# A Nanobody Against a PAAR Domain

A glycine, the one residue with no side chain, lies within the site considered here and leaves the backbone open to an approaching binder. It belongs to a zinc-binding Pro-Ala-Ala-Arg (PAAR) domain protein from Rhodanobacteraceae, involved in type VI secretion. The binder is a 126-residue nanobody. Nothing here is tested at the bench: all structures and changes in binding are a model's predictions.

Target sequence: MTGRLIVVGDLHSHGGTMEHGCAHARIDGLAIVRLGDEAACPQHGKTRVATASSGIRYHGAVAACDGDELECGAVLMARQHRVTRI

Starting nanobody: QVQLVESGGGLVQAGGSLRLSCAVSGRTSDIAYLGWFRQAPGKEREFVAGIVTENDRTYVADSAKGRFTISRDNAKNSVYLQMDSLKPEDTALYYCAALEVRYSRYTPRVSSYYYWGQGTQVTVSS

Predicted complex (target, then binder):
Amino acid sequence: MTGRLIVVGDLHSHGGTMEHGCAHARIDGLAIVRLGDEAACPQHGKTRVATASSGIRYHGAVAACDGDELECGAVLMARQHRVTRI
Amino acid sequence: QVQLVESGGGLVQAGGSLRLSCAVSGRTSDIAYLGWFRQAPGKEREFVAGIVTENDRTYVADSAKGRFTISRDNAKNSVYLQMDSLKPEDTALYYCAALEVRYSRYTPRVSSYYYWGQGTQVTVSS
Repeated sequence: MTGRLIVVGDLHSHGGTMEHGCAHARIDGLAIVRLGDEAACPQHGKTRVATASSGIRYHGAVAACDGDELECGAVLMARQHRVTRI
Repeated sequence: QVQLVESGGGLVQAGGSLRLSCAVSGRTSDIAYLGWFRQAPGKEREFVAGIVTENDRTYVADSAKGRFTISRDNAKNSVYLQMDSLKPEDTALYYCAALEVRYSRYTPRVSSYYYWGQGTQVTVSS
């Protein structure tokens, strides 16, 4: 899996957002979402990250990428960002 | 403290078109996602389409792909659902929804809160 990592505030295909992430791993100030992290789903209520395909561990759990799934079947969607030069 | 008021519902024949509107007011600065959900009698509420406020990226449910388009007018604080090629199975109460995302500076998590409109009825006759 070579897609973008998922961070808190990223959306999923059922219209909700990723609510939990790793306390100690951040991208641009936003916590990285990993296998088992909680999400809110407006169709299914409380749900969790069910797959994580990045191959990268942050403090013991694998980070989720664009295209990974929640337990309720929703597909995670990384924010679409343009590359920003400094 | 976000208010959503839907309009544009009604009765339309199969194959017809309808445009739903949602006026969004109140404190909107933390709204990350605006969307449309629907609920037919005896069925669960289902996601129809949504738009990300940061970059206007849209998502449309498979049942509506190619037929429905979500858009918004930031100057008017309005979100729209253009519904084309309507089918009887599109009959439902359509809700505008706004997702507020609240970031906590002390924890690695986000709180979310949904604001819902009252709904506007769409009825598609055969």

Numbering is sequential along each chain, with no antibody scheme. The glycine is the target's G15, met at the outset by the binder's Y33 in CDR1 and Y114 in CDR3. On either side of this region, binder S112 hydrogen-bonds to target E19, and binder E54 and Y103 engage target R79. Each candidate carries one mutation in the binder and is compared with the baseline, the best design so far.

## CDR3 and the glycine patch

The first candidate, R109->T in CDR3, is expected to leave binding about the same. The arginine only grazes the target's E19 and H20, and threonine keeps a faint touch with E19. Opposite charges that meet so loosely seem to contribute little. The baseline keeps R109.

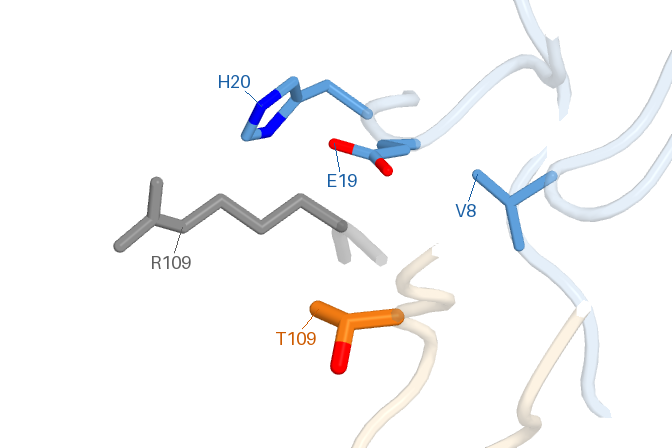
R109->T near target V8, E19 and H20, with the old side chain in gray, the new one in orange and target residues in blue. Each close-up shows one of several predicted models, with close polar atoms joined by dashes; the description keeps to bonds found in a majority of the models.

Y114->K, further along CDR3, is expected to hurt. The tyrosine hydrogen-bonds to the backbone of target G15 and rests against P42, whereas the lysine candidate cannot be placed reliably on the target. A flexible, charged side chain may be a poor partner for glycine and proline, which offer it no countercharge. The mutation is dropped.

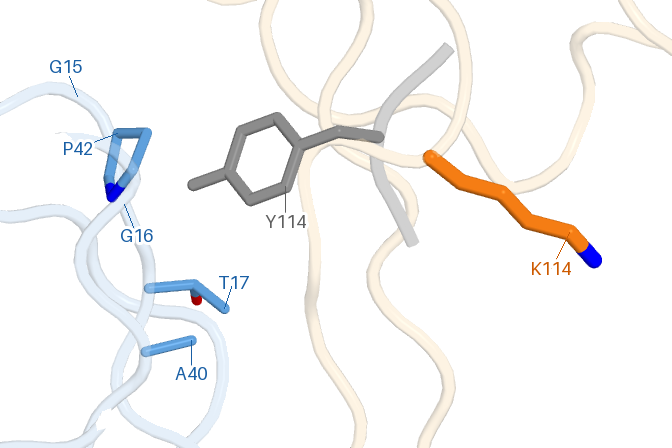
Y114->K laid onto the earlier design's pose, with target G15, G16 and P42.

In CDR1, Y33->K is also expected to hurt, and it is discarded. The tyrosine ring lies against target L11 and G15, but with lysine the model finds no convincing complex. Exposed backbone beside a leucine probably suits a flat ring better than a charged chain.

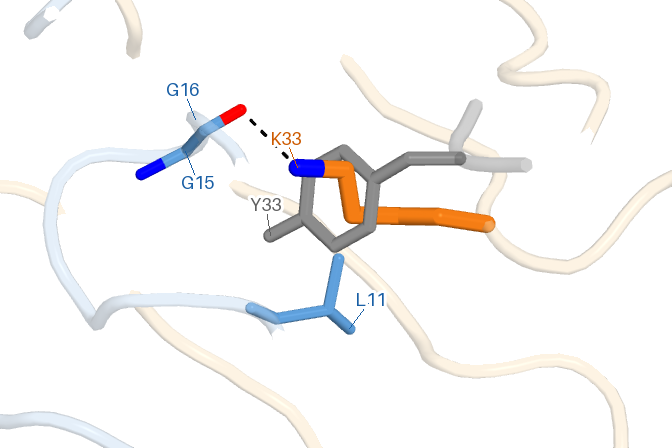
Y33->K beside target L11, G15 and G16.

With L99->Y in CDR3, the expected effect is again to hurt binding. The leucine sits against target G16, and the tyrosine candidate has no dependable binding arrangement. The space over this glycine may be too tight for a long, rigid ring, so L99 stays.

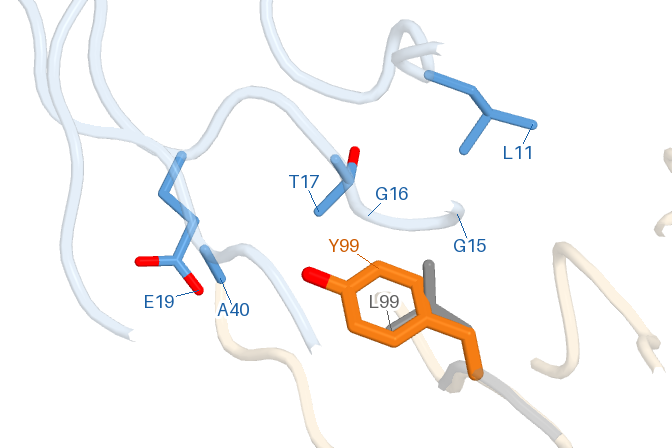
L99->Y laid onto the earlier design's pose, with target L11, G15, G16 and T17.

## CDR1, CDR2 and the neighboring CDR3 residues

S29->F in CDR1 is expected to make little difference. The serine has no lasting contact with the target, and phenylalanine merely brushes target R85. A hydrophobic group generally needs to be buried to pay off, and this one appears to stay at the rim. It is not adopted.

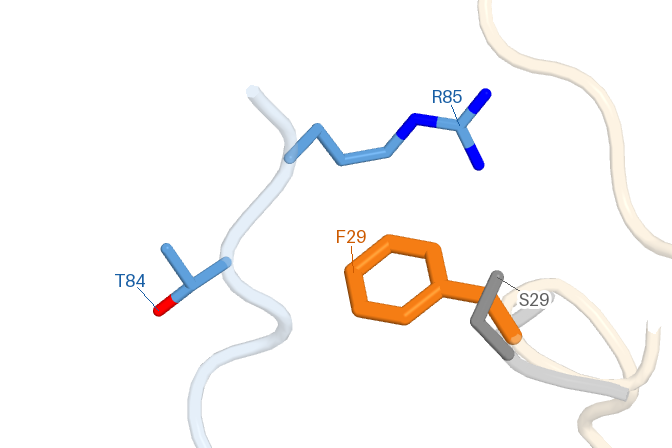
S29->F near target T84 and R85, with the old binder laid onto the new pose.

The next candidate, Y33->W, is expected to help. Where tyrosine meets target L11 and G15, tryptophan concentrates on G15. Elsewhere, binder Y59 gains contact with target V75, and binder V101 with target T17. The broad indole plausibly lies well over bare backbone and lets the neighboring loops settle closer. Together with the lysine result, this suggests a preference for an aromatic face. W33 enters the baseline.

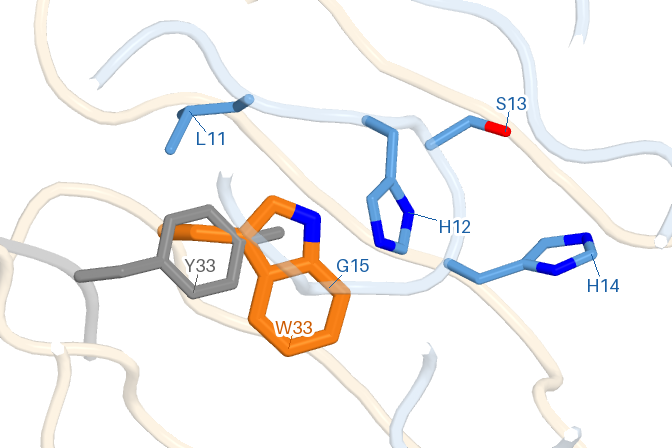
Y33->W against the target stretch from L11 to G15.

In CDR2, V52->W is expected to hurt badly. Valine fits against target L11 and M77, while tryptophan keeps M77 but trades L11 for S13. Farther away, binder Y103 loses its hydrogen bond to target R79, and binder S112 loses its backbone hydrogen bond to target E19. Such distant losses suggest that the bulky ring shifts the whole nanobody. The baseline keeps valine.

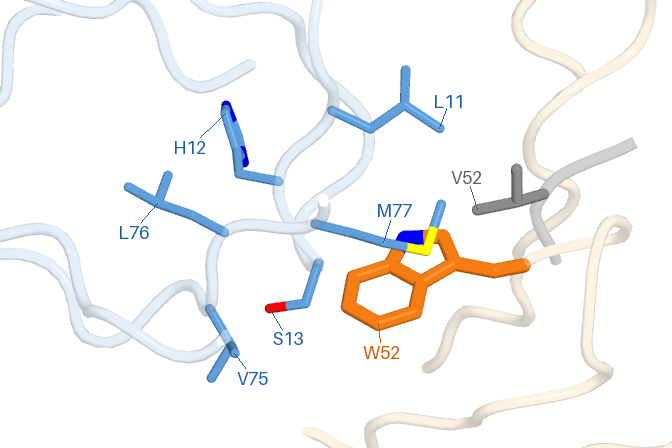
V52->W among target L11, S13, V75 and M77.

L99->G is likewise expected to hurt a great deal and is rejected. The mutation removes the side chain that covers target G16, and no reliable complex emerges. Glycine may both leave a gap and loosen CDR3. Since tyrosine also fares poorly, the position seems to call for a medium-sized aliphatic group.

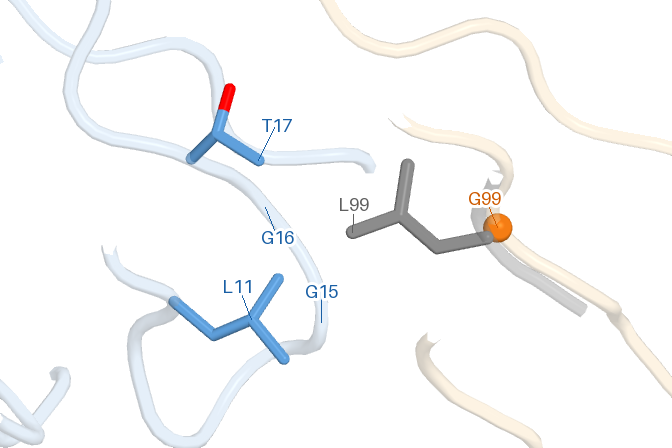
L99->G near target L11, G15, G16 and T17.

Reversing a CDR3 charge with R105->E has essentially no expected effect. The arginine makes no steady contact, and the glutamate only skims target R85. Charges at an exposed edge are well screened by water, which may explain the indifference. R105 remains.

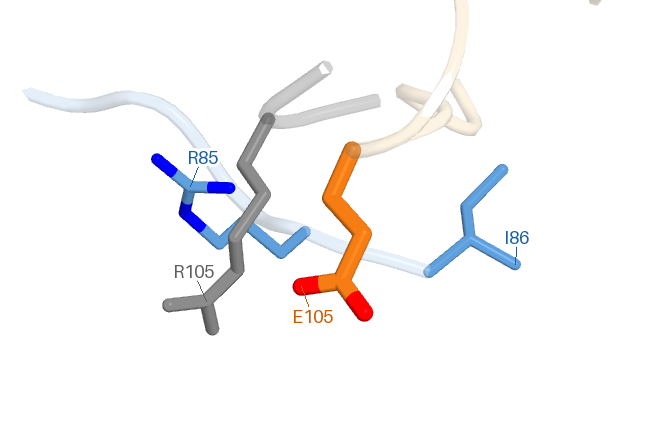
R105->E near target R85 and I86.

V52->P is expected to help, and it is carried forward. Proline keeps valine's contacts with target L11 and M77, while the binder's framework residue F47 gains contact with target Q43. Unlike tryptophan, proline is compact enough to sit much as valine does. Its ring may also steady CDR2, though the contacts alone do not establish this.

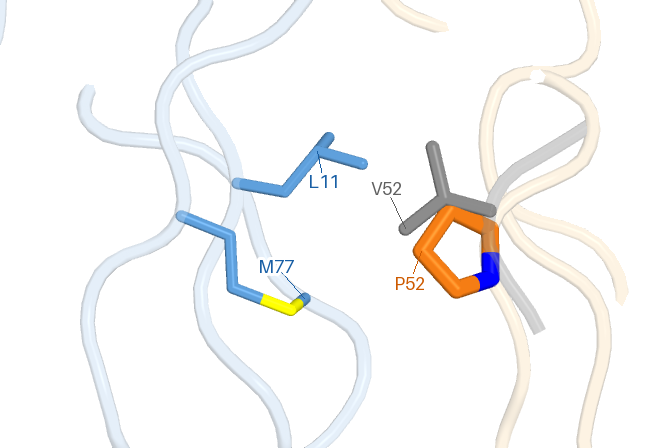
V52->P against target L11 and M77.

## The end of CDR3

For Y113->K, the expectation is that it helps. Neither tyrosine nor lysine makes a lasting contact with the target, so the contacts do not explain the gain. An indirect effect on loop shape or overall charge is possible. K113 joins the baseline.

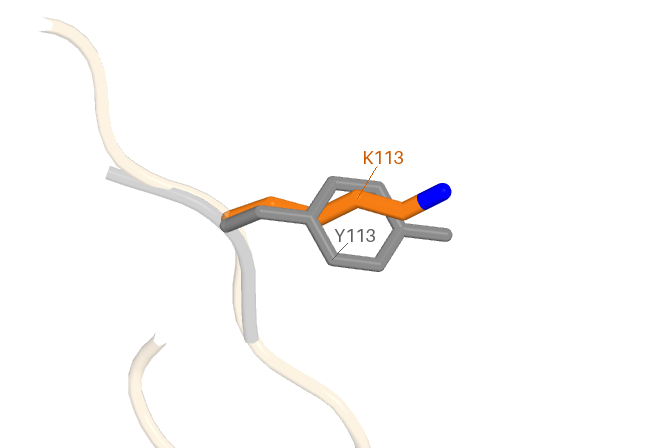
Y113->K, with no target residue close enough to be drawn.

S111->R is expected to neither help nor hurt appreciably. Serine and arginine alike make only glancing contact with target E19, and no salt bridge forms. Placing a positive charge near an acid is evidently not enough, and the mutation is set aside.

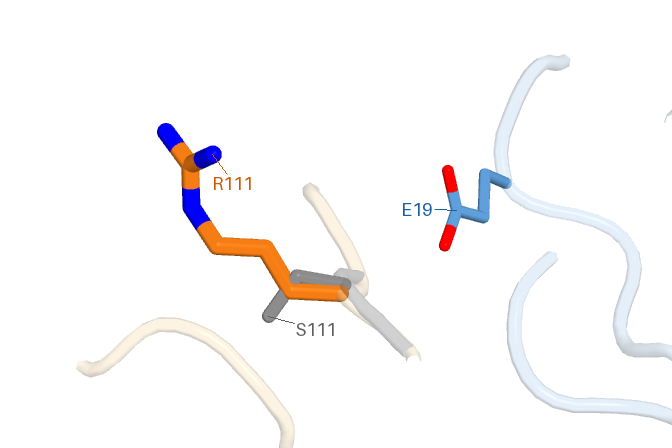
S111->R near target E19.

Another candidate at that position, S111->Y, leaves expected binding roughly level. Tyrosine gives up the light touch on target E19 and reaches I86, a peripheral contact that brings no clear benefit. The position appears tolerant of quite different side chains, and the baseline retains serine.

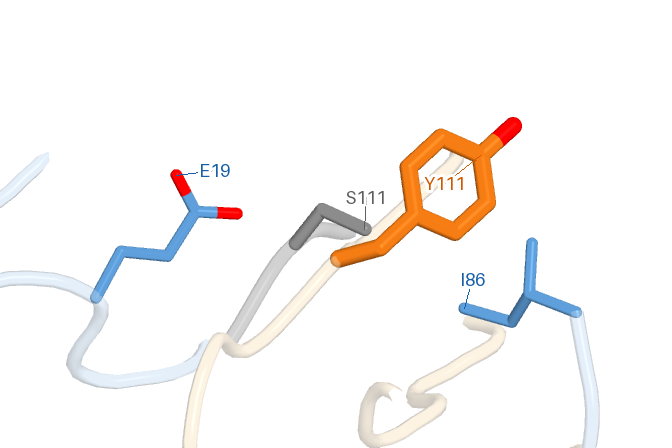
S111->Y with target E19 and I86.

One residue along, S112->R is expected to change little. Serine hydrogen-bonds to target E19 through both its backbone and its side chain. Arginine instead forms a salt bridge with E19, lies along T17 and E19, and hydrogen-bonds to T17 and the backbone of M18. However, binder V101 loses target T17, and binder Y103 loses target G9. The local gains seem to be offset by these losses, and S112 stays.

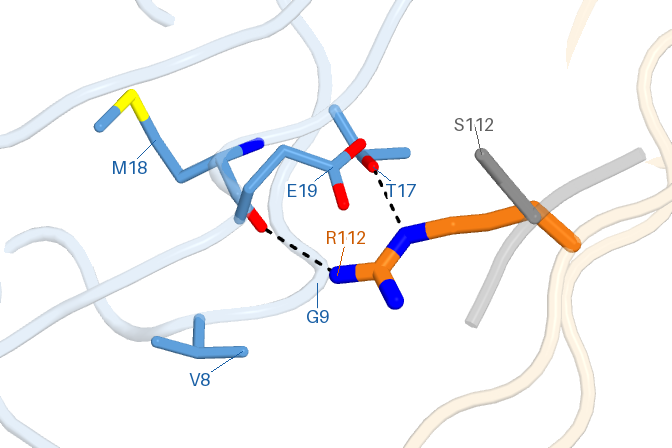
S112->R with target G9, T17, M18 and E19.

S112->K is expected to hurt severely. Lysine also forms a salt bridge with target E19 and touches T17, but it makes none of the hydrogen bonds of serine or arginine. The same V101 and Y103 contacts disappear, and so does the hydrogen bond from Y103 to target R79, although binder P108 newly meets target G29. Both long side chains seem to disturb CDR3, with only arginine compensating through hydrogen bonds. The candidate is rejected.

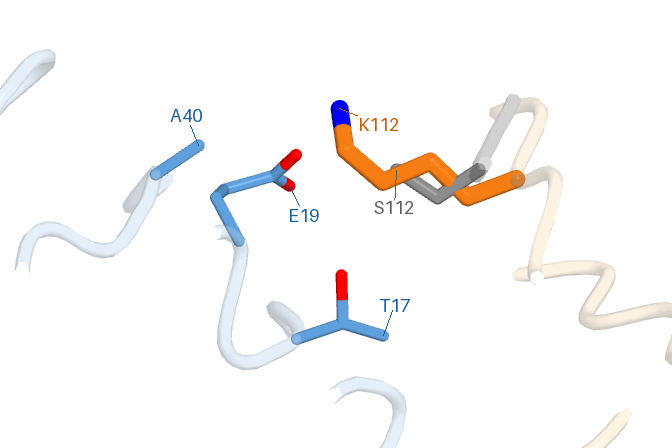
S112->K with target T17, E19 and A40.

Y114->V is expected to help and becomes part of the baseline. Valine gives up tyrosine's hydrogen bond to the backbone of target G15 and only lightly touches G15 and P42. In exchange, binder L99 gains contact with G15, and binder S112 with target T17. Binder R109 also moves near target R26, a potentially unfavorable pairing of like charges. A small nonpolar residue may let the loop sit closer. The earlier trouble with lysine therefore probably reflects its charge or length more than the missing hydrogen bond.

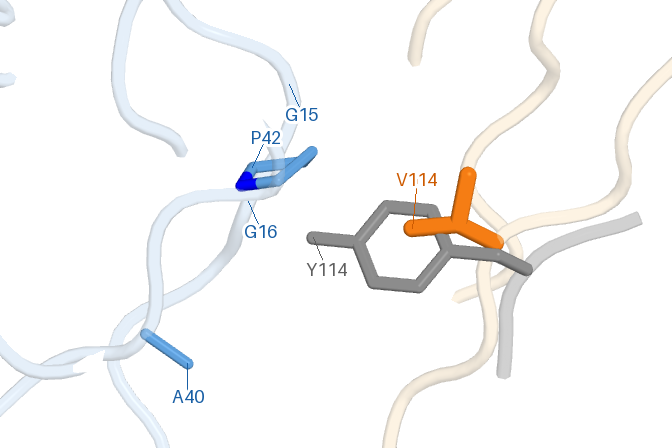
Y114->V near target G15, G16 and P42.

## CDR2 and CDR3 at the flanks of the site

In CDR2, E54->D is expected to hurt greatly. In the current baseline, the glutamate lies along target R79 and Q80 and hydrogen-bonds to the backbone of Q80 and H81. Aspartate forms a salt bridge with R79 and touches H81, but loses those backbone bonds. Binder W33 gains contact with target L11 and binder R109 moves away from target R26, yet neither change makes up the deficit. Because the charge is unchanged, glutamate's extra reach is the likely advantage, and E54 is kept.

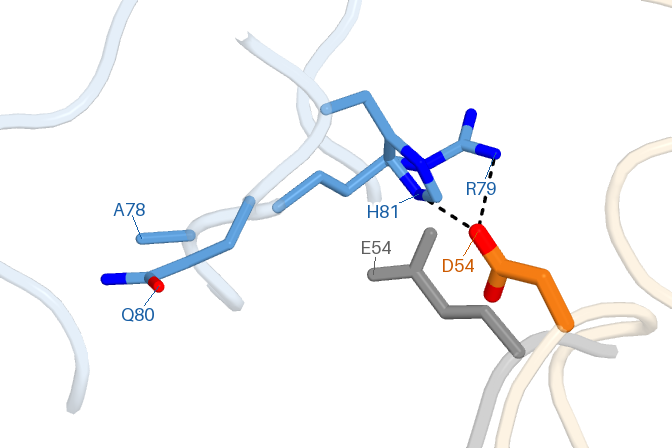
E54->D beside target A78, R79, Q80 and H81.

P52->K is expected to hurt heavily as well. Proline now rests against target M77, while the lysine candidate yields no trustworthy placement. A long, charged chain probably fits poorly in a spot that accepts valine and proline but not tryptophan. The baseline keeps P52.

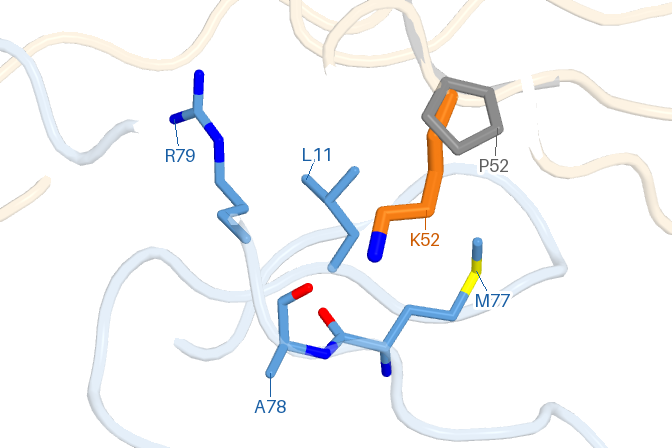
P52->K laid onto the earlier design's pose, with target L11, M77 and R79.

Back in CDR3, S112->I is expected to hurt sharply and is not retained. Serine touches target T17 and hydrogen-bonds to E19, but with isoleucine the model cannot settle on a complex. The branched side chain has no hydrogen-bonding group and may crowd the backbone. Across the variants at this position, hydrogen bonding to this stretch of the target appears to matter more than charge.

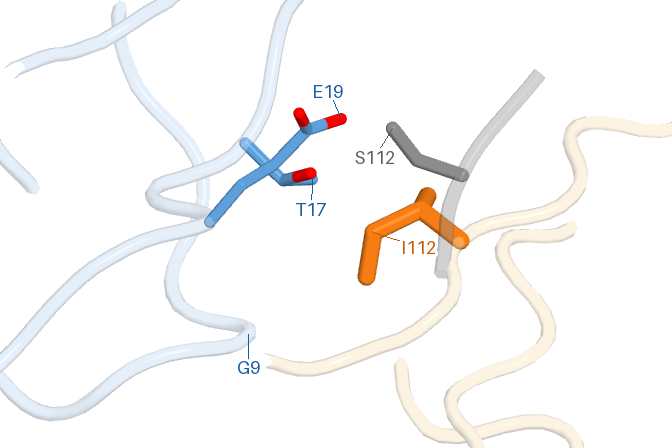
S112->I near target G9, T17 and E19.

## The interface as a whole

The best design combines Y33->W, V52->P, Y113->K and Y114->V. It is predicted to bind far better than the starting nanobody, and its interface is modelled with confidence.

Final nanobody: QVQLVESGGGLVQAGGSLRLSCAVSGRTSDIAWLGWFRQAPGKEREFVAGIPTENDRTYVADSAKGRFTISRDNAKNSVYLQMDSLKPEDTALYYCAALEVRYSRYTPRVSSKVYWGQGTQVTVSS

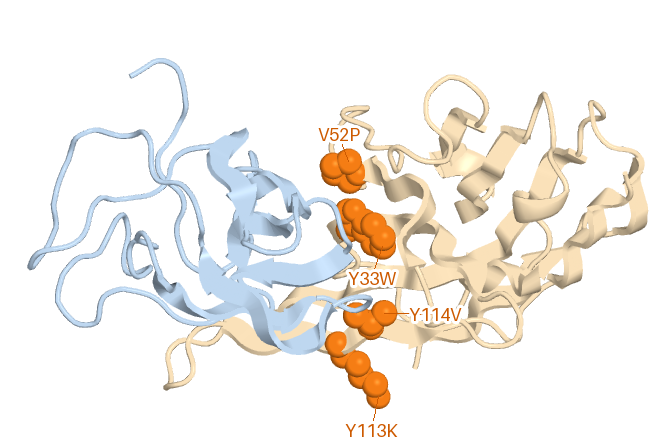
The final complex, with the target in pale blue, the binder in pale orange and side chains that differ from the start as orange spheres.

Over the target's H14, G15 and G16, the predictions favor close, uncharged cover: a broad aromatic at binder position 33, leucine at 99 and a small nonpolar residue at 114. Against target M77, they favor a compact residue at 52, with proline the best of those tried.

On the flanks, they favor hydrogen bonds. Binder E54 has the length to reach the backbone of target Q80 and H81, and binder S112 holds target E19 without displacing CDR3. Binder Y103, never mutated here, hydrogen-bonds to target G9 and R79 and lies against L30, R82, V83 and T84. Binder F37, F47, R57, Y59 and W116, also untested, add to the modelled interface.

The predictions weigh against lysine at 33, 52, 112 or 114, bulk at 52, tyrosine or glycine at 99, isoleucine at 112 and a shorter acid at 54. The mutations tried at rim positions 29, 105, 109 and 111 change little, while lysine at 113 is favored for reasons the contacts do not reveal. For this target, a new salt bridge is not expected to help when it costs existing hydrogen bonds or the fit of neighboring residues.